# Designing a minibinder against the lipoyl-binding domain of Listeria GcvH

An exposed β-strand poses a particular chemical problem. Its backbone offers hydrogen bonds to any strand that lines up beside it, but water satisfies those groups too, so a binder must also suit the side chains around it. Here that means a mix of aromatic, aliphatic and charged groups on the lipoyl-binding domain of the glycine cleavage system H protein (GcvH) from Listeria monocytogenes serovar 1/2a. All structures and outcomes below are predictions from a model, and none has been checked in the laboratory.

Target sequence: SYVIGITDFAQDQLGDIVFVELPEVGDTVTKGDSIGSIESVKTVSDFYAPVTGKVVAVNETLEDEPELINSNPYDTGWILKLE

Starting binder, 71 residues: SDSNLTIEDVADEIVDEIVDNVGNLSDDQIKELRDIILDQLKELGGDDPKKAKELYYKKYGFVYAIKDNSG

Computed backbone of the complex, before any changes:
Amino acid sequence: SYVIGITDFAQDQLGDIVFVELPEVGDTVTKGDSIGSIESVKTVSDFYAPVTGKVVAVNETLEDEPELINSNPYDTGWILKLE
Amino acid sequence: SDSNLTIEDVADEIVDEIVDNVGNLSDDQIKELRDIILDQLKELGGDDPKKAKELYYKKYGFVYAIKDNSG
């Protein structure tokens, strides 16, 4: 499966992240489709599937701690997994 | 529009940043990450490395996809 998140570049461009809208486990996504949104203090941005697959996991910790995307985007700030 | 970099060099640059931050990626994981990024760069800018890099950060530089660790 693929671990999906946003890059360090992305979190820097967005600013402080306050909310993420995620798909549900079991959803099927197609490469290039909008699969969720990330809301910062500055803006709301869609994020797009980098590969086609089925959502097999979402990071539920981001409900309470969306700022993990800013502080640790490649580890604890992961967003979802696709298969 | 020209740079000293090839499109492969641009892909390697992006991959290196991700690998350095994530750590503990296997050679196979790194190769697949690089293949995904390289394909995105070629789709966006063809063989123009500077343009591809600019467009990558507009469309795909927000989202990474790393194949699961084999464990």

The binder lays its one strand along the target's N-terminal strand. Backbone hydrogen bonds join binder Phe62, Tyr64, Ile66 and Asp68 to target Thr7, Gly5, Val3 and Ser1, respectively. Helix 1 of the binder meets target Tyr74, and helix 2 meets target Tyr2 and Val51. Every substitution is in the binder, and each variant is built on the running best and compared with it.

## The paired strand and helix 2

Changing Ile66 to Arg is predicted to be deleterious. Ile66 lies in the binder's strand and pairs through its backbone with target Val3. With Arg there, the model cannot settle on a reliable complex, so there are no new contacts to read. One possibility is that β-branched Ile supports the strand's shape better than a long, flexible side chain does. Ile66 stays.

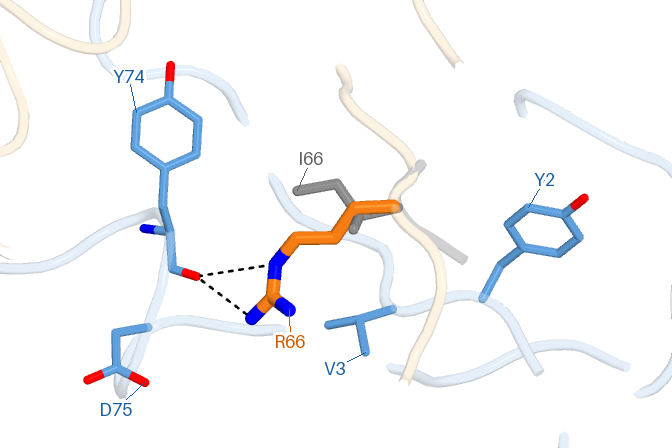
Binder Ile66 to Arg near target Tyr2, Val3, Tyr74 and Asp75, with the old side chain gray, the new one orange and target residues blue. The close-ups each come from a single predicted structure, whose polar contacts are dashed; the description keeps to bonds found in a majority of the models.

With Ala65 changed to Ile, the binder is less likely to bind, by the model. Ala65 is the neighboring strand residue, and its methyl group rests against target Pro50. The variant's placement on the target is uncertain, which may mean that this spot has little room for a larger side chain. Ala65 is retained.

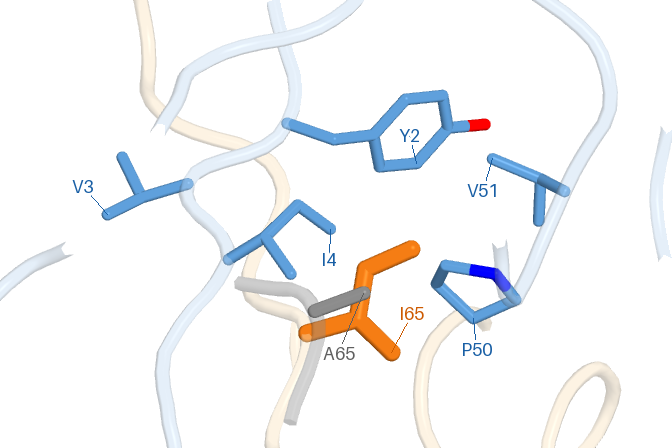
Binder Ala65 to Ile, with target Tyr2, Val3, Ile4, Pro50 and Val51.

Ile36 to Tyr, in helix 2, is predicted to be damaging. Ile36 makes nonpolar contact with target Tyr2 and Val51, whereas the Tyr variant yields no dependable arrangement of the two chains. A long, rigid ring with a polar tip is plausibly a poorer match for this patch than a compact aliphatic group. The starting design remains the running best.

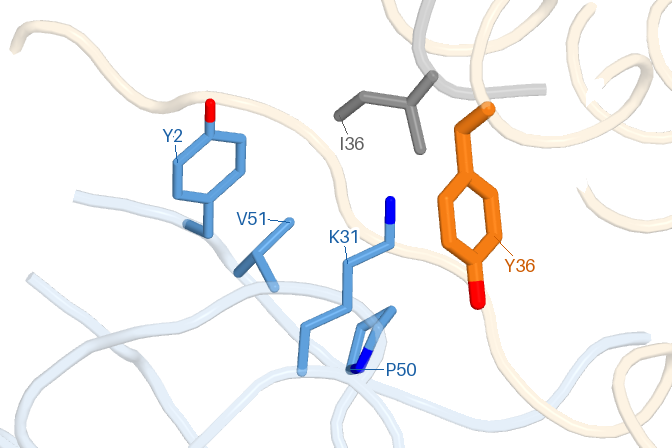
Binder Ile36 to Tyr, with target Tyr2, Lys31, Pro50 and Val51.

## Helix 1 and the loop after the strand

Asn21 to Glu and Asp68 to Glu, made together, are predicted to be beneficial. In the loop after the strand, Glu68 keeps the hydrogen bonds that Asp made to target Ser1 and the contact with target Val3. Being a methylene longer, it also reaches target Lys81 and forms a salt bridge. In helix 1, Glu21 still touches target Tyr74 but brings a negative charge close to target Asp8. The salt bridge is the more obvious explanation for the gain, although the pairing prevents crediting either substitution alone. Both enter the running best.

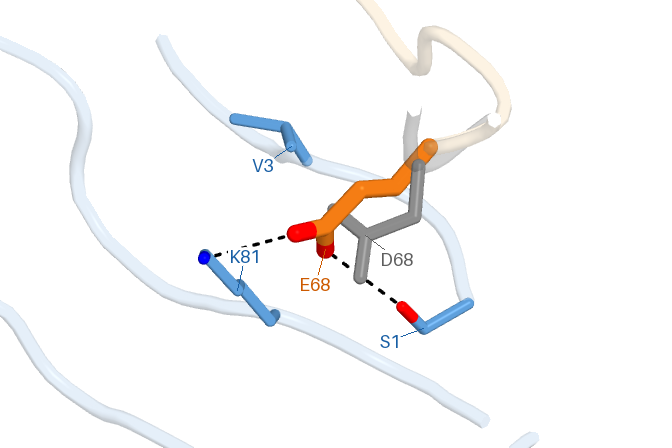
Binder Asp68 to Glu, with target Ser1, Val3 and Lys81.

## The middle of the strand

Replacing Tyr64 with Val makes the binder more likely to bind, by the model. Tyr64 spreads across the target from Val3 to Thr7, touches Pro73 and Tyr74, and hydrogen bonds to the Pro73 backbone. Val64 keeps only the backbone pairing with target Gly5 and the contact with Thr7, while binder Val63 gains contact with target Ile4.

The smaller residue thus does better despite touching less of the target. Val favors β-strand geometry, and removing the ring may let the strands sit together more comfortably. Val64 is carried forward.

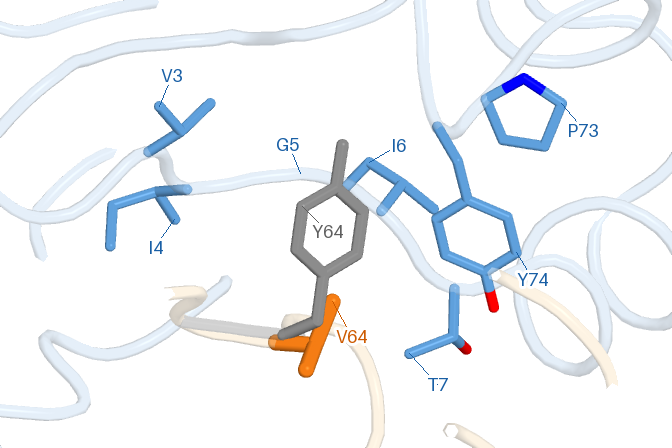
Binder Tyr64 to Val, with target Val3 through Thr7, Pro73 and Tyr74.

Ile66 to Phe is predicted to be strongly deleterious. Phe66 preserves the backbone pairing with target Val3 and adds contact with target Tyr74, but other parts of the interface shift. Binder Lys59 loses its hydrogen bond and contact with target Gly32, and binder Tyr60 leaves target Pro50. New contacts, from binder Ile18 to target Thr7, Tyr60 to target Tyr48 and Phe62 to target Ile6, evidently do not compensate. Arg and Phe are both larger than Ile and lack its β-branch, so size or strand preference could account for both results. The running best keeps Ile66.

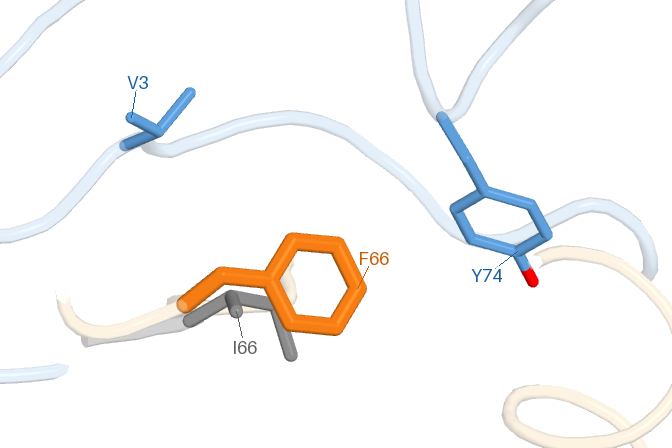
Binder Ile66 to Phe, with target Val3 and Tyr74.

## Helix 3 and the loop before the strand

The variant with Lys59 changed to Ile is much less likely to bind, by the model. From helix 3, Lys59 hydrogen bonds to the backbone of target Gly32 and lies against Gly32 and Tyr48. Ile59 only grazes target Tyr48. Binder Tyr60 also loses target Pro50, and binder Val63 loses target Ile4. Lys offers a long hydrocarbon stem with a hydrogen-bond donor at its tip, and the loss of that combination probably loosens this side of the interface. Lys59 stays.

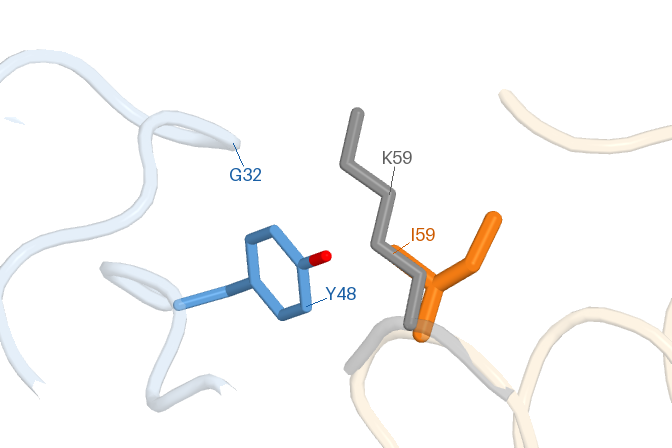
Binder Lys59 to Ile, with target Gly32 and Tyr48.

Phe62 to Lys is predicted to be advantageous. In the loop leading into the strand, Phe62 pairs with the backbone of target Thr7 and touches target Ala10, Leu14 and Ser45. Lys62 gives up Leu14, keeps the rest and forms no salt bridge, so the contacts do not explain the gain. A flexible, charged side chain may simply be more at home than a ring at the edge of the site. Lys62 joins the running best.

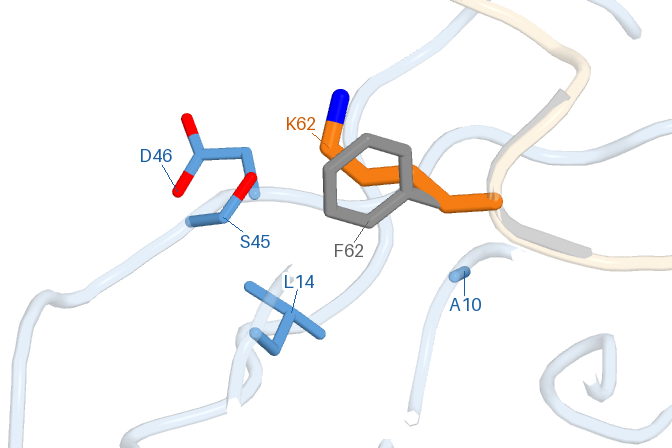
Binder Phe62 to Lys, with target Ala10, Leu14, Ser45 and Asp46.

## Around target Tyr74 and Lys81

Shortening Glu21 to Asp is predicted to be neutral. In the running best, Glu21 touches target Asp8 and Tyr74 and hydrogen bonds to the latter. Asp21 loses the hydrogen bond but keeps both contacts, which suggests that the bond contributes little. Since either acid places a like charge near target Asp8, the comparison does not reveal what that repulsion costs. Glu21 is kept.

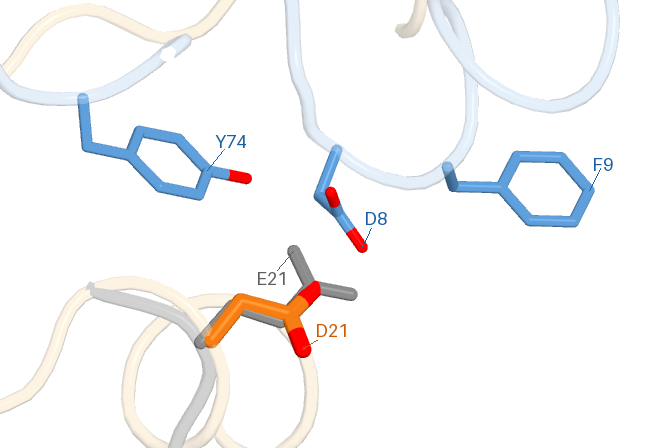
Binder Glu21 to Asp, with target Asp8, Phe9 and Tyr74.

Val64 to Tyr combined with Glu68 to Asp restores two starting residues and is predicted to be damaging. Tyr64 recovers its broad contact with the target and its hydrogen bond to target Pro73, while Asp68 loses the salt bridge to target Lys81 and a hydrogen bond to target Ser1. Binder Val63 comes away from target Ile4 and Gly5, and binder Ala65 from target Tyr2. This fits the idea that a ring at position 64 disturbs its strand neighbors, but the share due to each substitution is unknown. Val64 and Glu68 remain.

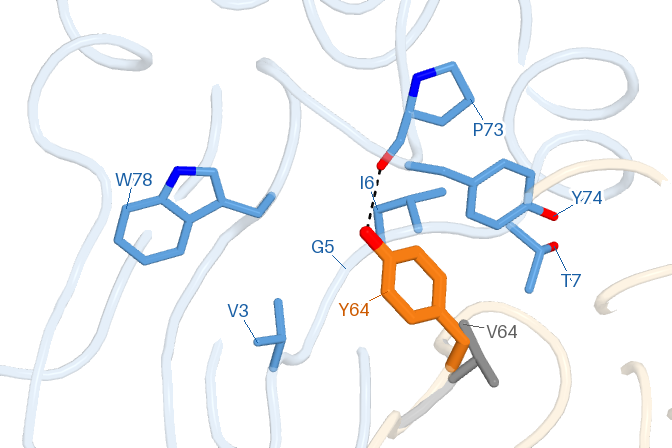
Binder Val64 to Tyr, with target Val3, Gly5, Ile6, Thr7, Pro73, Tyr74 and Trp78.

## Around target Pro50, and the binder's tail

Gln40 to His, in helix 2, is predicted to be tolerated, with no clear gain or loss. Both side chains can donate a hydrogen bond, and both make one to the backbone of target Pro50, which probably explains their equivalence. His40 also leans against that proline. Elsewhere, binder Val64 gains contact with target Tyr74 and binder Lys62 loses target Ala10. The running best keeps Gln40.

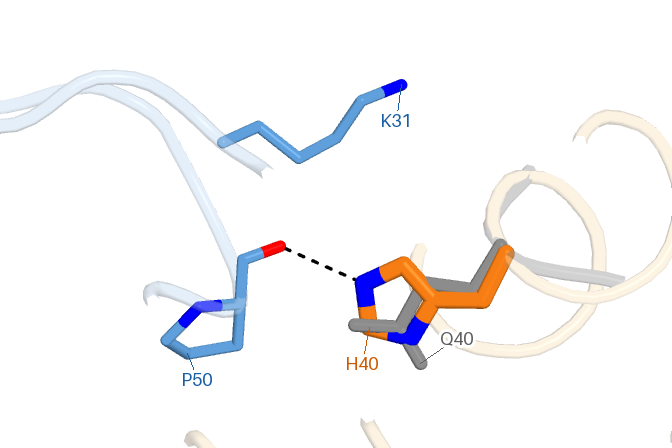
Binder Gln40 to His, with target Lys31 and Pro50.

Changing Gly71 to Asn leaves the binder about as likely to bind, by the model. This is the C-terminal residue, and neither version makes lasting contact with the target, so little effect is to be expected. Gly71 stays.

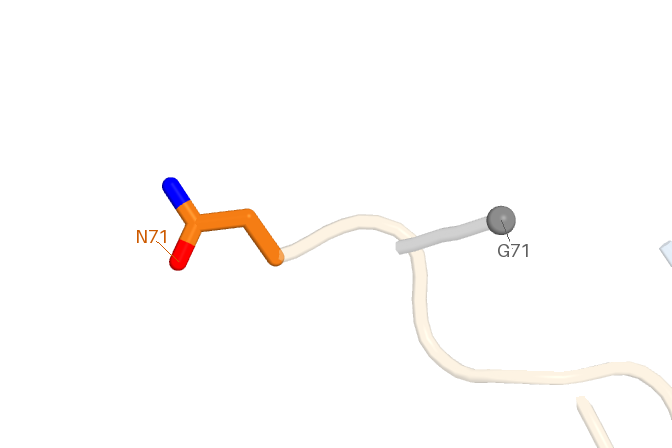
Binder Gly71 to Asn, with the old binder laid onto the new pose and no target residue close enough to be drawn.

Ala65 to Tyr is predicted to be severely damaging. In the running best, Ala65 touches target Tyr2 and Pro50. Tyr65 keeps Pro50 but trades Tyr2 for Ile4, and the nearby helices suffer. Binder Gln40 loses its hydrogen bond to target Pro50, binder Glu43 loses its salt bridge with target Lys31, and binder Tyr60 leaves Lys31 while gaining target Tyr48. Taken with the Ile variant, this suggests a tight space in which extra bulk displaces the surrounding contacts. Ala65 is retained.

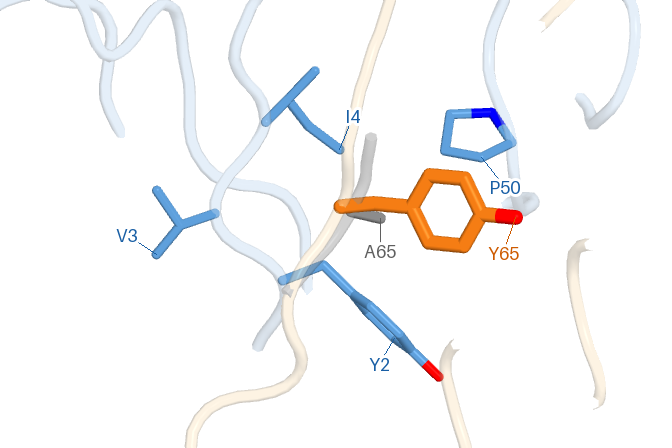
Binder Ala65 to Tyr, with target Tyr2, Val3, Ile4 and Pro50.

## The contacts at target Tyr74 and Tyr2

For Val22 to Tyr, the predicted effect is neutral. Either residue reaches from helix 1 to target Tyr74, and the ring finds no additional partner. The position appears to have room for a large side chain without rewarding it. Val22 stays in the running best.

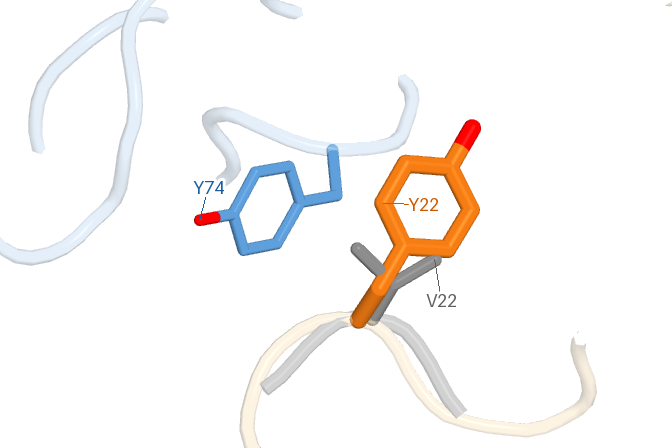
Binder Val22 to Tyr, with target Tyr74.

A variant carrying both Ile36 to Glu and Lys67 to Leu is far less likely to bind, by the model. Ile36 in helix 2 and Lys67 in the strand both touch target Tyr2, and Ile36 also touches target Val51. After the substitutions, no trustworthy complex emerges. A carboxylate against that nonpolar patch would be costly, and Leu lacks the reach and charge of Lys, but the two effects cannot be separated. Neither substitution is kept.

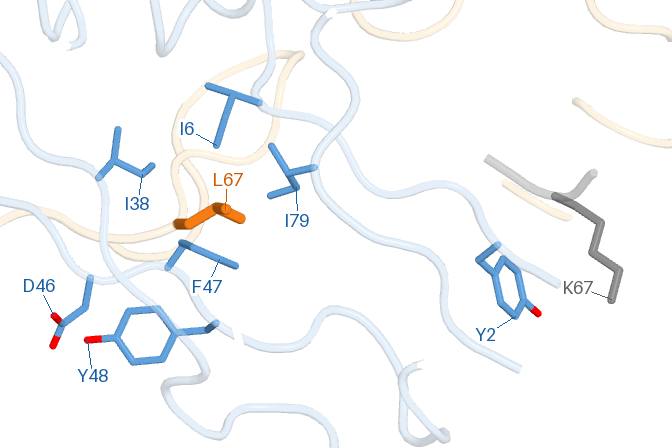
Binder Lys67 to Leu, with the variant laid onto the earlier design's pose and target Tyr2, Ile6, Ile38, Asp46, Phe47, Tyr48 and Ile79 drawn.

Ile36 to Gly is predicted to be deleterious. Without a side chain, position 36 no longer holds contact with target Tyr2 or Val51, and binder Glu32 also stops resting against Tyr2. Gly may weaken helix 2 as well. Together with the Tyr variant and, less directly, the Glu variant, this points to a need for a medium-sized nonpolar residue. Ile36 remains.

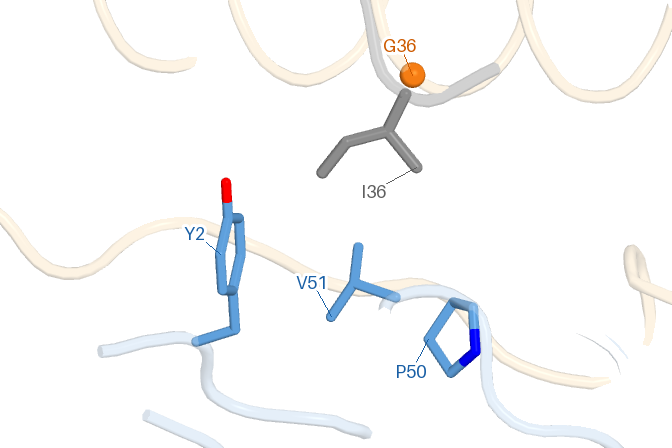
Binder Ile36 to Gly, with target Tyr2, Pro50 and Val51.

## The complete interface

The best design overall carries Asn21 to Glu, Phe62 to Lys, Tyr64 to Val and Asp68 to Glu. By the model, it is far more likely to bind than the starting design, and its interface is predicted with confidence.

Final binder sequence: SDSNLTIEDVADEIVDEIVDEVGNLSDDQIKELRDIILDQLKELGGDDPKKAKELYYKKYGKVVAIKENSG

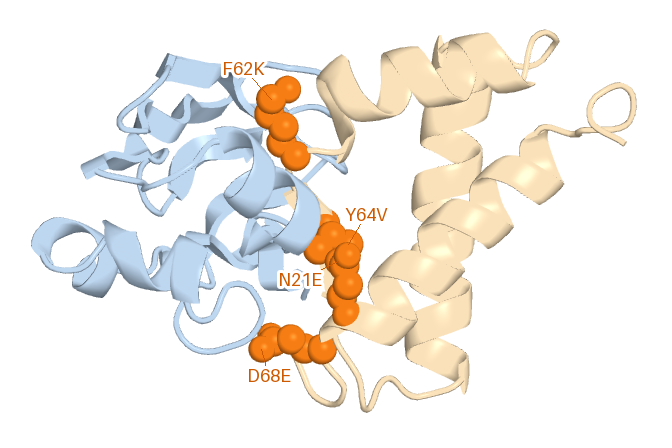
The whole final complex, with the target pale blue, the binder pale orange and the side chains that differ from the start as orange spheres.

## What this target wants from a binder

The predictions favor backbone pairing from binder positions 62, 64, 66 and 68 to target Thr7, Gly5, Val3 and Ser1, with compact side chains in the middle of the strand. That means Val at 64, Ala at 65 and Ile at 66, alongside Val63, which was not varied. At the strand's ends they favor Lys over Phe at 62 and, on the evidence of paired substitutions only, Glu at 68 within reach of target Lys81.

In the helices, the model prefers aliphatic Ile36 against target Tyr2 and Val51, and Lys59, with its long reach and hydrogen-bond donor, at the backbone of target Gly32. There is more freedom elsewhere: Glu or Asp serves at 21, Val or Tyr at 22, Gln or His at 40, and Gly or Asn at 71.

The predictions argue against aromatic rings at 64, 65 and 66, Ile at 65, Arg at 66, Ile at 59, and Tyr or Gly at 36. They also disfavor Glu36 combined with Leu67. Along this strand, a side chain that lets its neighbors stay in place is predicted to be worth more than one that covers more of the target.